Refining a minibinder against the peptide chaperone PqqD

The starting design was a 79-residue minibinder with two helices joined by a long connector containing a short strand. Both helices and the strand lay against the target, the pyrroloquinoline quinone biosynthesis peptide chaperone PqqD from Rhodospirillales. All structures and effects on binding described here were computed, so they are presumably sensible estimates, but none was measured.

Target sequence: MRRAVGPAGRAAPRLCRARQHPARRLRARGAAVSAAPEAAPSRPRLAPGSRMRWDEARQSWVVLAPERVILLDETAHEIVRRCDGTATVAEIVADLARSFEADPGEVEGDVLALIDDLTAKRILAP

Starting binder sequence: SEELRELIRELIQLLEWMAEFIRFLYRIAFQGSPPPPEPGPPGMNEVPPTPEDIPEFFENFYEDLEYLLEELFEALRRQ

In the connector, binder Gly43, Asn45 and Val47 made backbone hydrogen bonds with target Asp73, Leu71 and Val69, while binder Met44 lay among target Ile70, Leu72, Leu114, Asp117 and Leu118. The helices placed binder Trp17, Phe21, Phe24 and Phe57 around the target segment from Leu64 to Glu67, and acidic binder side chains paired with surrounding target arginines. Each candidate was made from, and compared with, the best design so far, called the reference.

The first candidate carried F57H, in the second helix, and ranked higher. Binder Phe57 had rested against target Leu64 and Ala65. Histidine instead touched target Pro66 and hydrogen-bonded to the backbone of Ala65, suggesting that this site suited a polar partner for the main chain. Binder Trp17 also gained a hydrogen bond to target Ser50. This candidate became the reference.

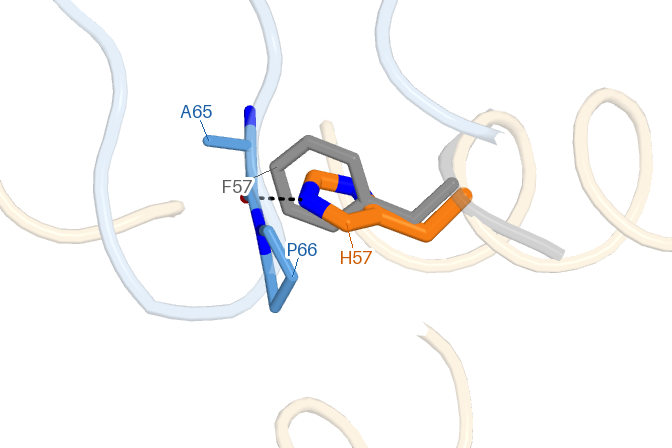
Binder F57H beside target Ala65 and Pro66, with the old side chain gray, the new one orange and target residues blue. These views use one predicted model apiece and draw its polar contacts as dashes; only those that persist from model to model count as bonds in the text.

F61M, one helical turn further along, lowered the ranking. Binder Phe61 had made no steady target contact, and methionine reached target Pro66. However, the first helix lost several contacts, including the hydrogen bond from binder Trp17 to target Ser50, which may have outweighed the gain.

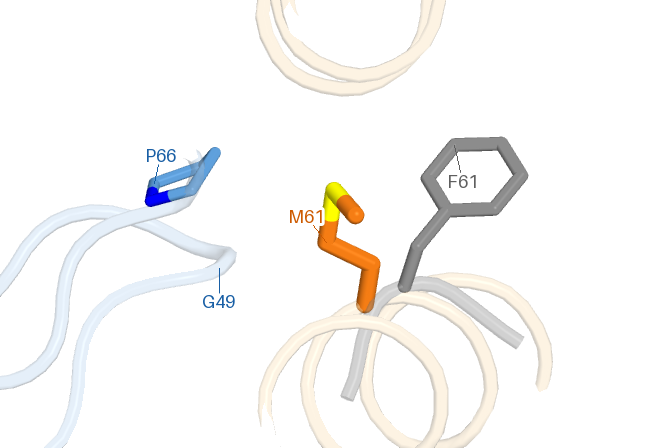
Binder F61M with target Gly49 and Pro66.

The candidate with D64M also ranked lower. In the second helix, binder Asp64 had formed a salt bridge with target Arg51 and a hydrogen bond to the backbone of target Gly49. Methionine made neither and lay against target Pro66 as the binder shifted position. The polar pairings had probably helped hold the helix in place.

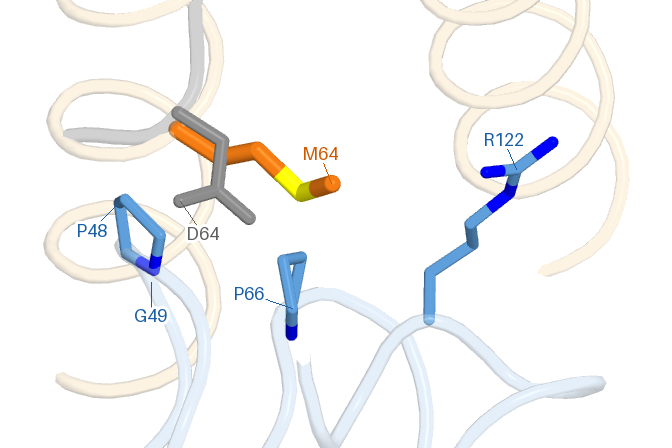
Binder D64M with target Pro48, Gly49, Pro66 and Arg122.

Together, L14R, T50N and E63D ranked far lower. In the reference, binder Leu14 touched target Pro48, binder Thr50 in the connector grazed target Arg58, and binder Glu63 paired with target Arg51. The candidate could not be placed reliably on the target, so there were no trustworthy new contacts to inspect, and no single substitution could be blamed.

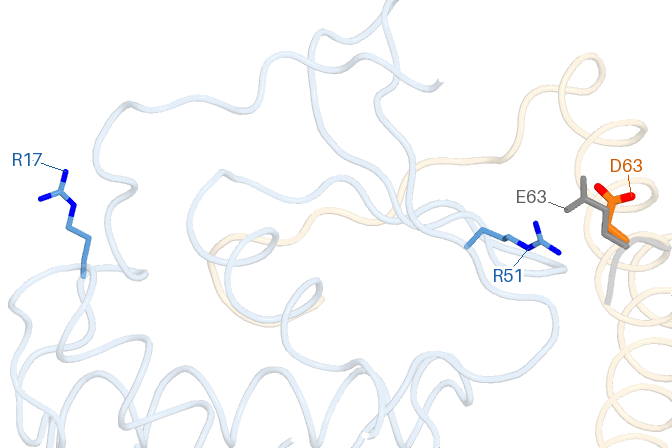
Binder E63D with target Arg17 and Arg51.

E38K left the ranking about the same. Binder Glu38, in the connector, had only brushed target Arg68 and Lys121, and lysine retained a glancing contact with Lys121. Such a loosely engaged position apparently tolerated a charge reversal. The substitution was not kept.

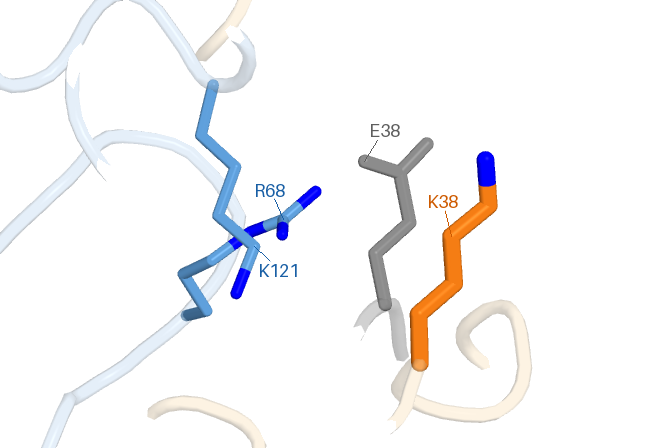
Binder E38K with target Arg68 and Lys121.

Another charge reversal, E20K in the first helix, made no appreciable difference. Binder Glu20 had touched target Pro66 and formed a salt bridge with target Arg122. Lysine kept the Pro66 contact and reached target Glu67, but put a positive charge near Arg122. With both charges nearby on the target, gains and losses may have balanced.

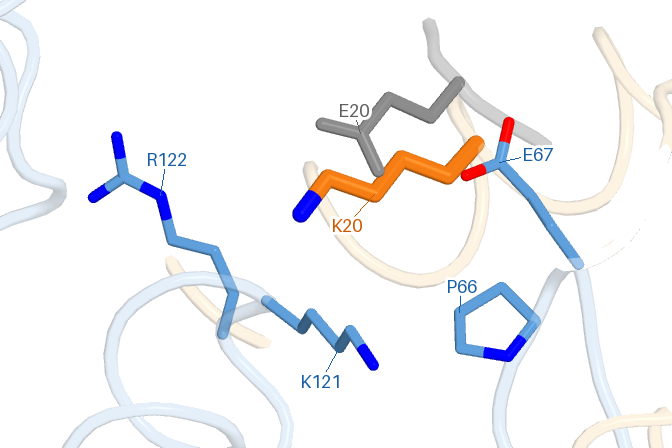
Binder E20K with target Pro66, Glu67, Lys121 and Arg122.

With F21W, the ranking fell sharply. Binder Phe21, in the first helix, had packed against target Pro66, whereas tryptophan found no steady target contact. Aromatic rings often pair well with proline, but the larger indole may not have fitted this space.

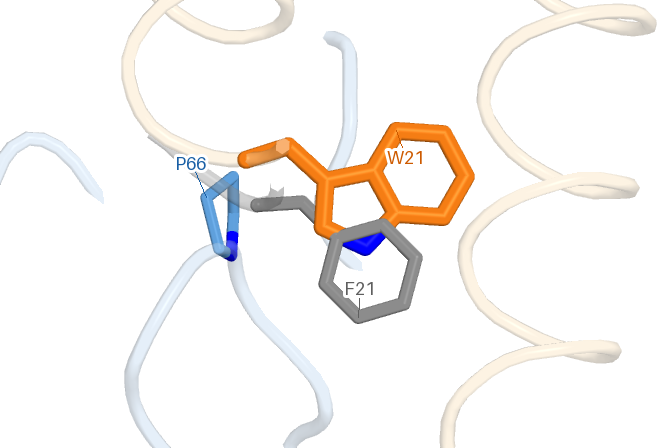
Binder F21W with target Pro66.

W17L ranked below the reference. Binder Trp17 had spanned target Gly49 and Pro66 and hydrogen-bonded to Ser50. Leucine, smaller and unable to form a side-chain hydrogen bond, retained only Pro66. New contacts elsewhere, including a salt bridge from binder Asp53 to target Arg53, apparently did not compensate in this background.

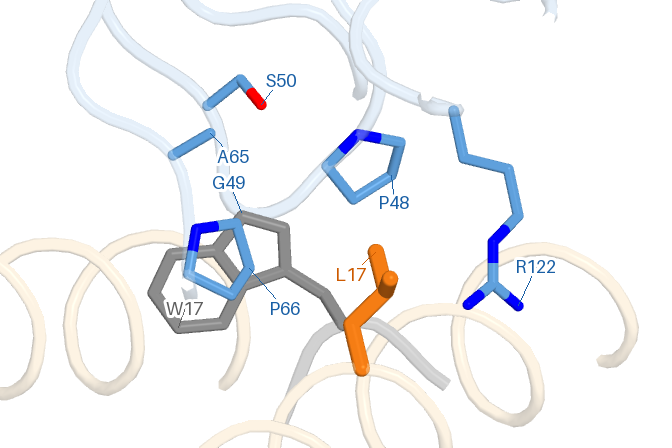
Binder W17L with target Pro48, Gly49, Ser50, Ala65, Pro66 and Arg122.

The E20Q candidate ranked level with the reference. Glutamine preserved the contact with target Pro66 but, being neutral, gave up the salt bridge to target Arg122. Taken with E20K, this suggested that the bridge contributed little. The reference still carried only F57H.

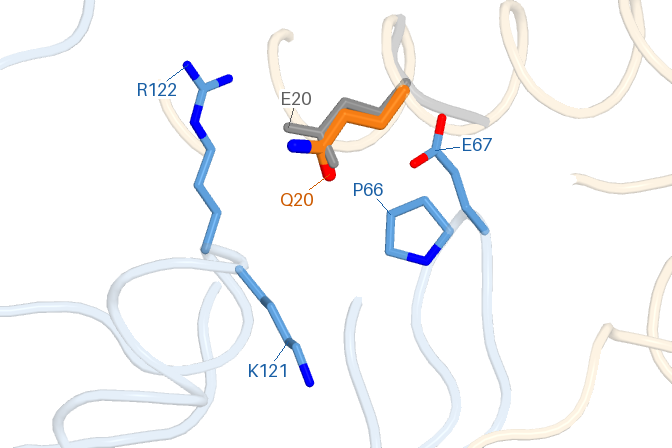
Binder E20Q with target Pro66, Glu67, Lys121 and Arg122.

The next candidate combined W17L, F24L and H57Q, and it ranked higher. Binder Leu17 gave up target Gly49 and Ser50 but touched Pro66 and Arg122, while binder Leu24 lay against target Glu67 as phenylalanine had. Binder Gln57 kept histidine's hydrogen bond to the target Ala65 backbone and its contact with Pro66, and also reached target Leu64.

Since W17L alone had ranked lower, one or both of its companions presumably offset its cost or changed its fit. Glutamine's mix of hydrogen bonding and packing was a plausible contributor, but was not tested separately. All three substitutions entered the reference.

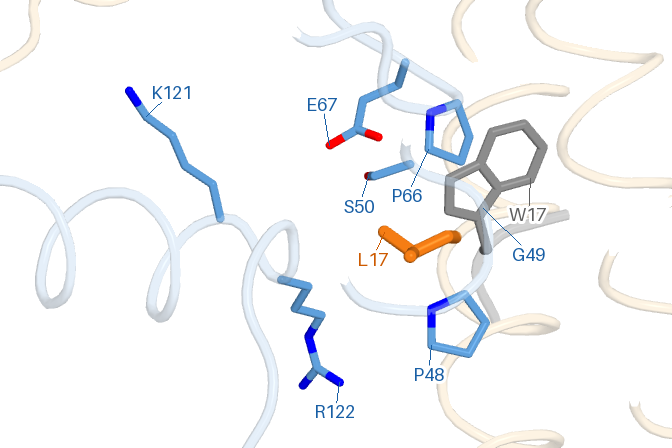
Binder W17L with target Pro48, Gly49, Ser50, Pro66, Glu67 and Arg122.

Combining L7F, Y67A and E71Y gave a lower rank. Binder Tyr67, in the second helix, had touched target Ala23, and alanine lost that contact. Binder positions 7 and 71 had no steady target partner before or after. The contacts explained little here, and effects on the binder's own helices remained possible.

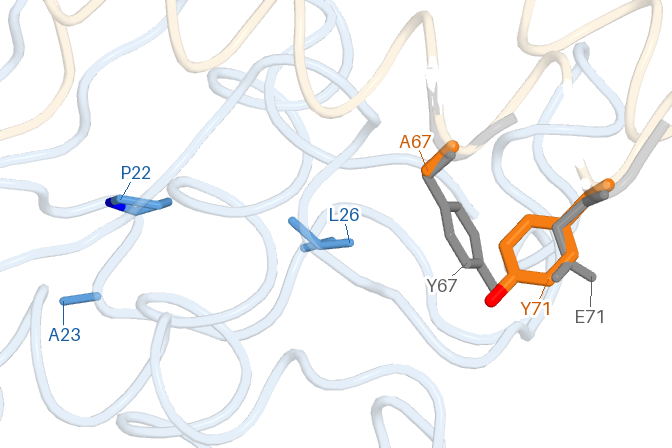
Binder Y67A and E71Y with target Pro22, Ala23 and Leu26.

A candidate bearing M44W, Y67V and E71M ranked much like the reference. In the binder strand, Trp44 kept methionine's contacts with target Leu114, Asp117 and Leu118, exchanged Ile70 and Leu72 for Ala76 and Ala113, and added a hydrogen bond to Asp117. Binder Val67 lost target Ala23, binder Met71 made no steady contact, and binder Pro41 lost its packing on the target. The site seemed able to accommodate tryptophan, although opposing effects could have cancelled. None of the three was retained.

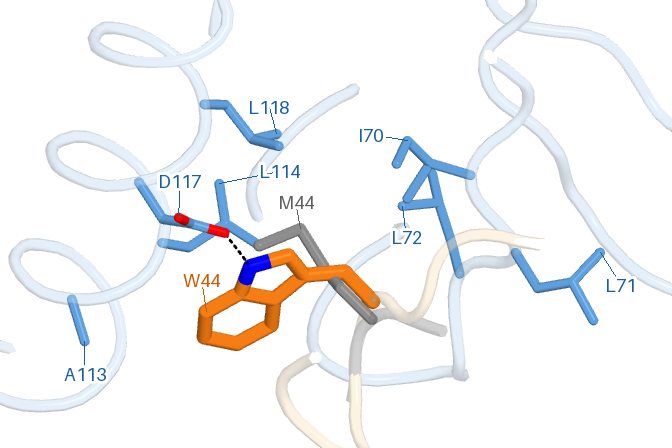
Binder M44W with target Ile70, Leu72, Ala113, Leu114, Asp117 and Leu118.

F21L did not noticeably move the ranking. Leucine rested on target Pro66 just as binder Phe21 had. Set beside F21W, this implied that the position needed a hydrophobic side chain of suitable size, which did not have to be aromatic. The reference kept phenylalanine.

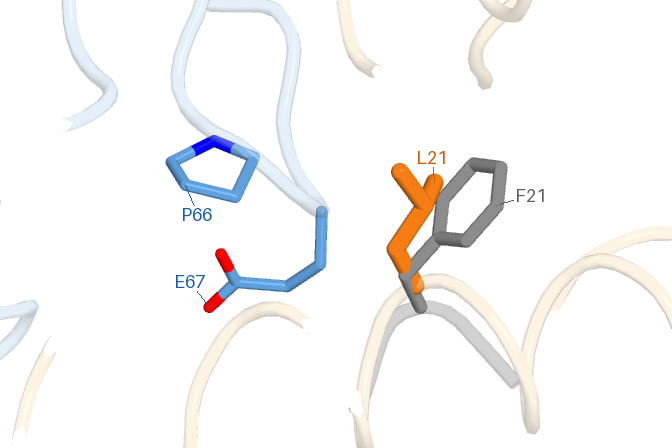
Binder F21L with target Pro66 and Glu67.

After P41A, in the connector, the rank was again essentially unchanged. Alanine preserved proline's contacts with target Ala113 and Asp117 and added a backbone hydrogen bond to Asp117. Replacing proline frees a backbone NH but also loosens the chain, and these effects may have offset each other. Binder Pro41 stayed.

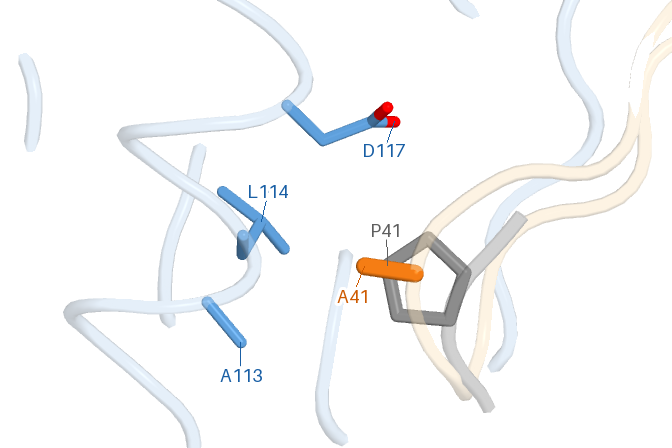
Binder P41A with target Ala113, Leu114 and Asp117.

F61M was then tried on the current reference and ranked higher. As before, methionine reached target Pro66 where binder Phe61 had no steady contact, but this time no contacts were lost elsewhere. The binder now carried Leu17, Leu24 and Gln57, which may have left more room around the proline, and there was no Trp17 hydrogen bond to lose. The substitution was carried forward.

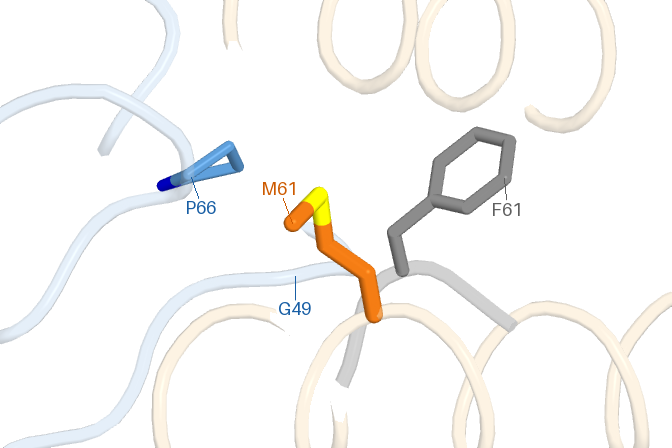
Binder F61M with target Gly49 and Pro66.

D64W ranked lower than this new reference. Tryptophan lay against target Pro48 and Gly49 but lost aspartate's salt bridge to Arg51 and its hydrogen bond to the Gly49 backbone. The bridge from binder Glu10 to target Arg45 also disappeared. As with D64M, nonpolar packing seemed a poor exchange for the polar contacts of binder Asp64.

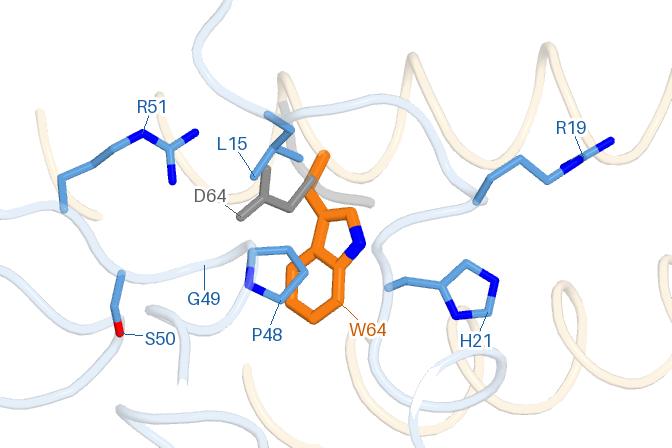
Binder D64W with target residues including Pro48, Gly49, Ser50 and Arg51.

The combination of E20R, M44F and N60G ranked far below the reference. Binder Arg20 gained a salt bridge to target Glu67 but sat near the like charge of target Arg122. Binder Phe44 retained only target Ile70 and Leu114 from methionine's broad footprint, and binder Gly60 scarcely reached target Arg51, against which asparagine had packed. Poorer packing at the strand and glycine's tendency to weaken helices were both plausible causes, but could not be separated.

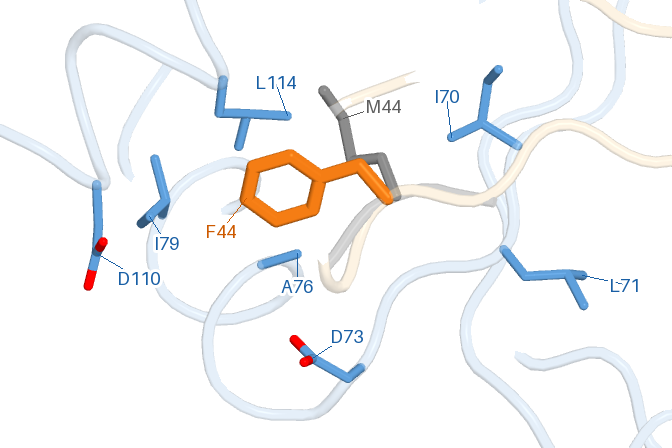
Binder M44F with target residues including Ile70, Leu71, Ala76 and Leu114.

E63L produced no clear change in rank and was not kept. Binder Glu63 had formed a salt bridge with target Arg51, which leucine only grazed. The bridge appeared dispensable, perhaps because binder Asp64 engaged the same arginine.

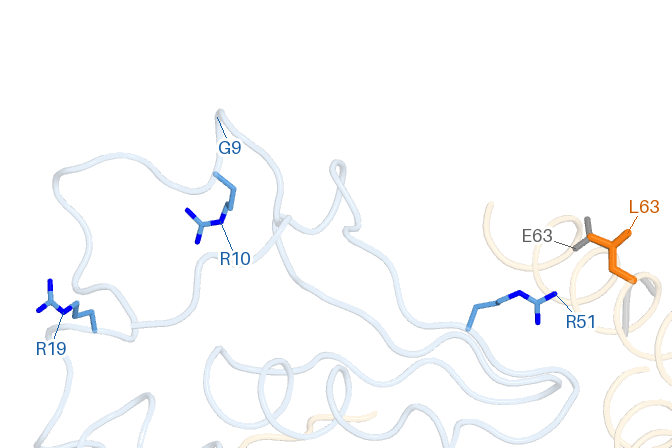
Binder E63L with target Gly9, Arg10, Arg19 and Arg51.

The best design overall was the one produced by the second test of F61M. It differed from the start by W17L, F24L, F57Q (by way of histidine) and F61M, ranked far higher than the start, and had a confidently predicted interface.

Final binder sequence: SEELRELIRELIQLLELMAEFIRLLYRIAFQGSPPPPEPGPPGMNEVPPTPEDIPEQFENMYEDLEYLLEELFEALRRQ

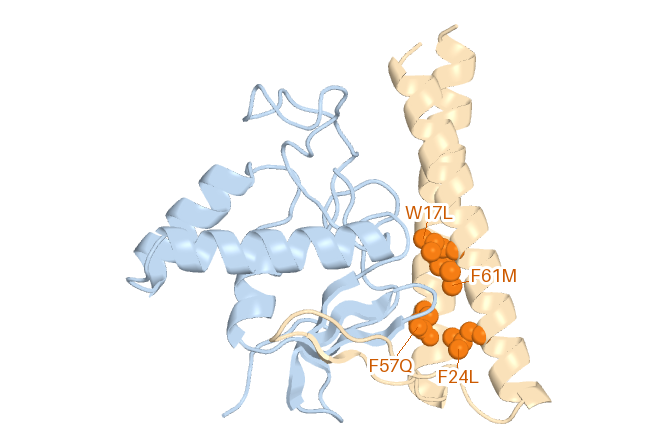
The final complex, with the target pale blue, the binder pale orange and side chains that differ from the start as orange spheres.

Taken together, the predictions favored a binder that surrounded target Pro66 with moderately sized hydrophobic side chains: leucine at binder position 17, phenylalanine or leucine at 21, and methionine at 61. Beside them, position 57 was best served by glutamine or histidine, which could hydrogen-bond to the target Ala65 backbone. These choices depended on one another, since binder Leu17 and Met61 each ranked lower in an earlier background.

The favored designs also kept the binder backbone from Gly43 to Val47 paired with the target strand, binder Met44 spread across the adjoining hydrophobic patch, and binder Asp64 linked to target Gly49 and Arg51. Charges at binder positions 20, 38 and 63 mattered little when changed singly. The predictions argued against tryptophan at binder position 21 and hydrophobic replacements for Asp64. Less certainly, because each was tested only in combination, they also disfavored arginine at 14, phenylalanine at 44 and glycine at 60.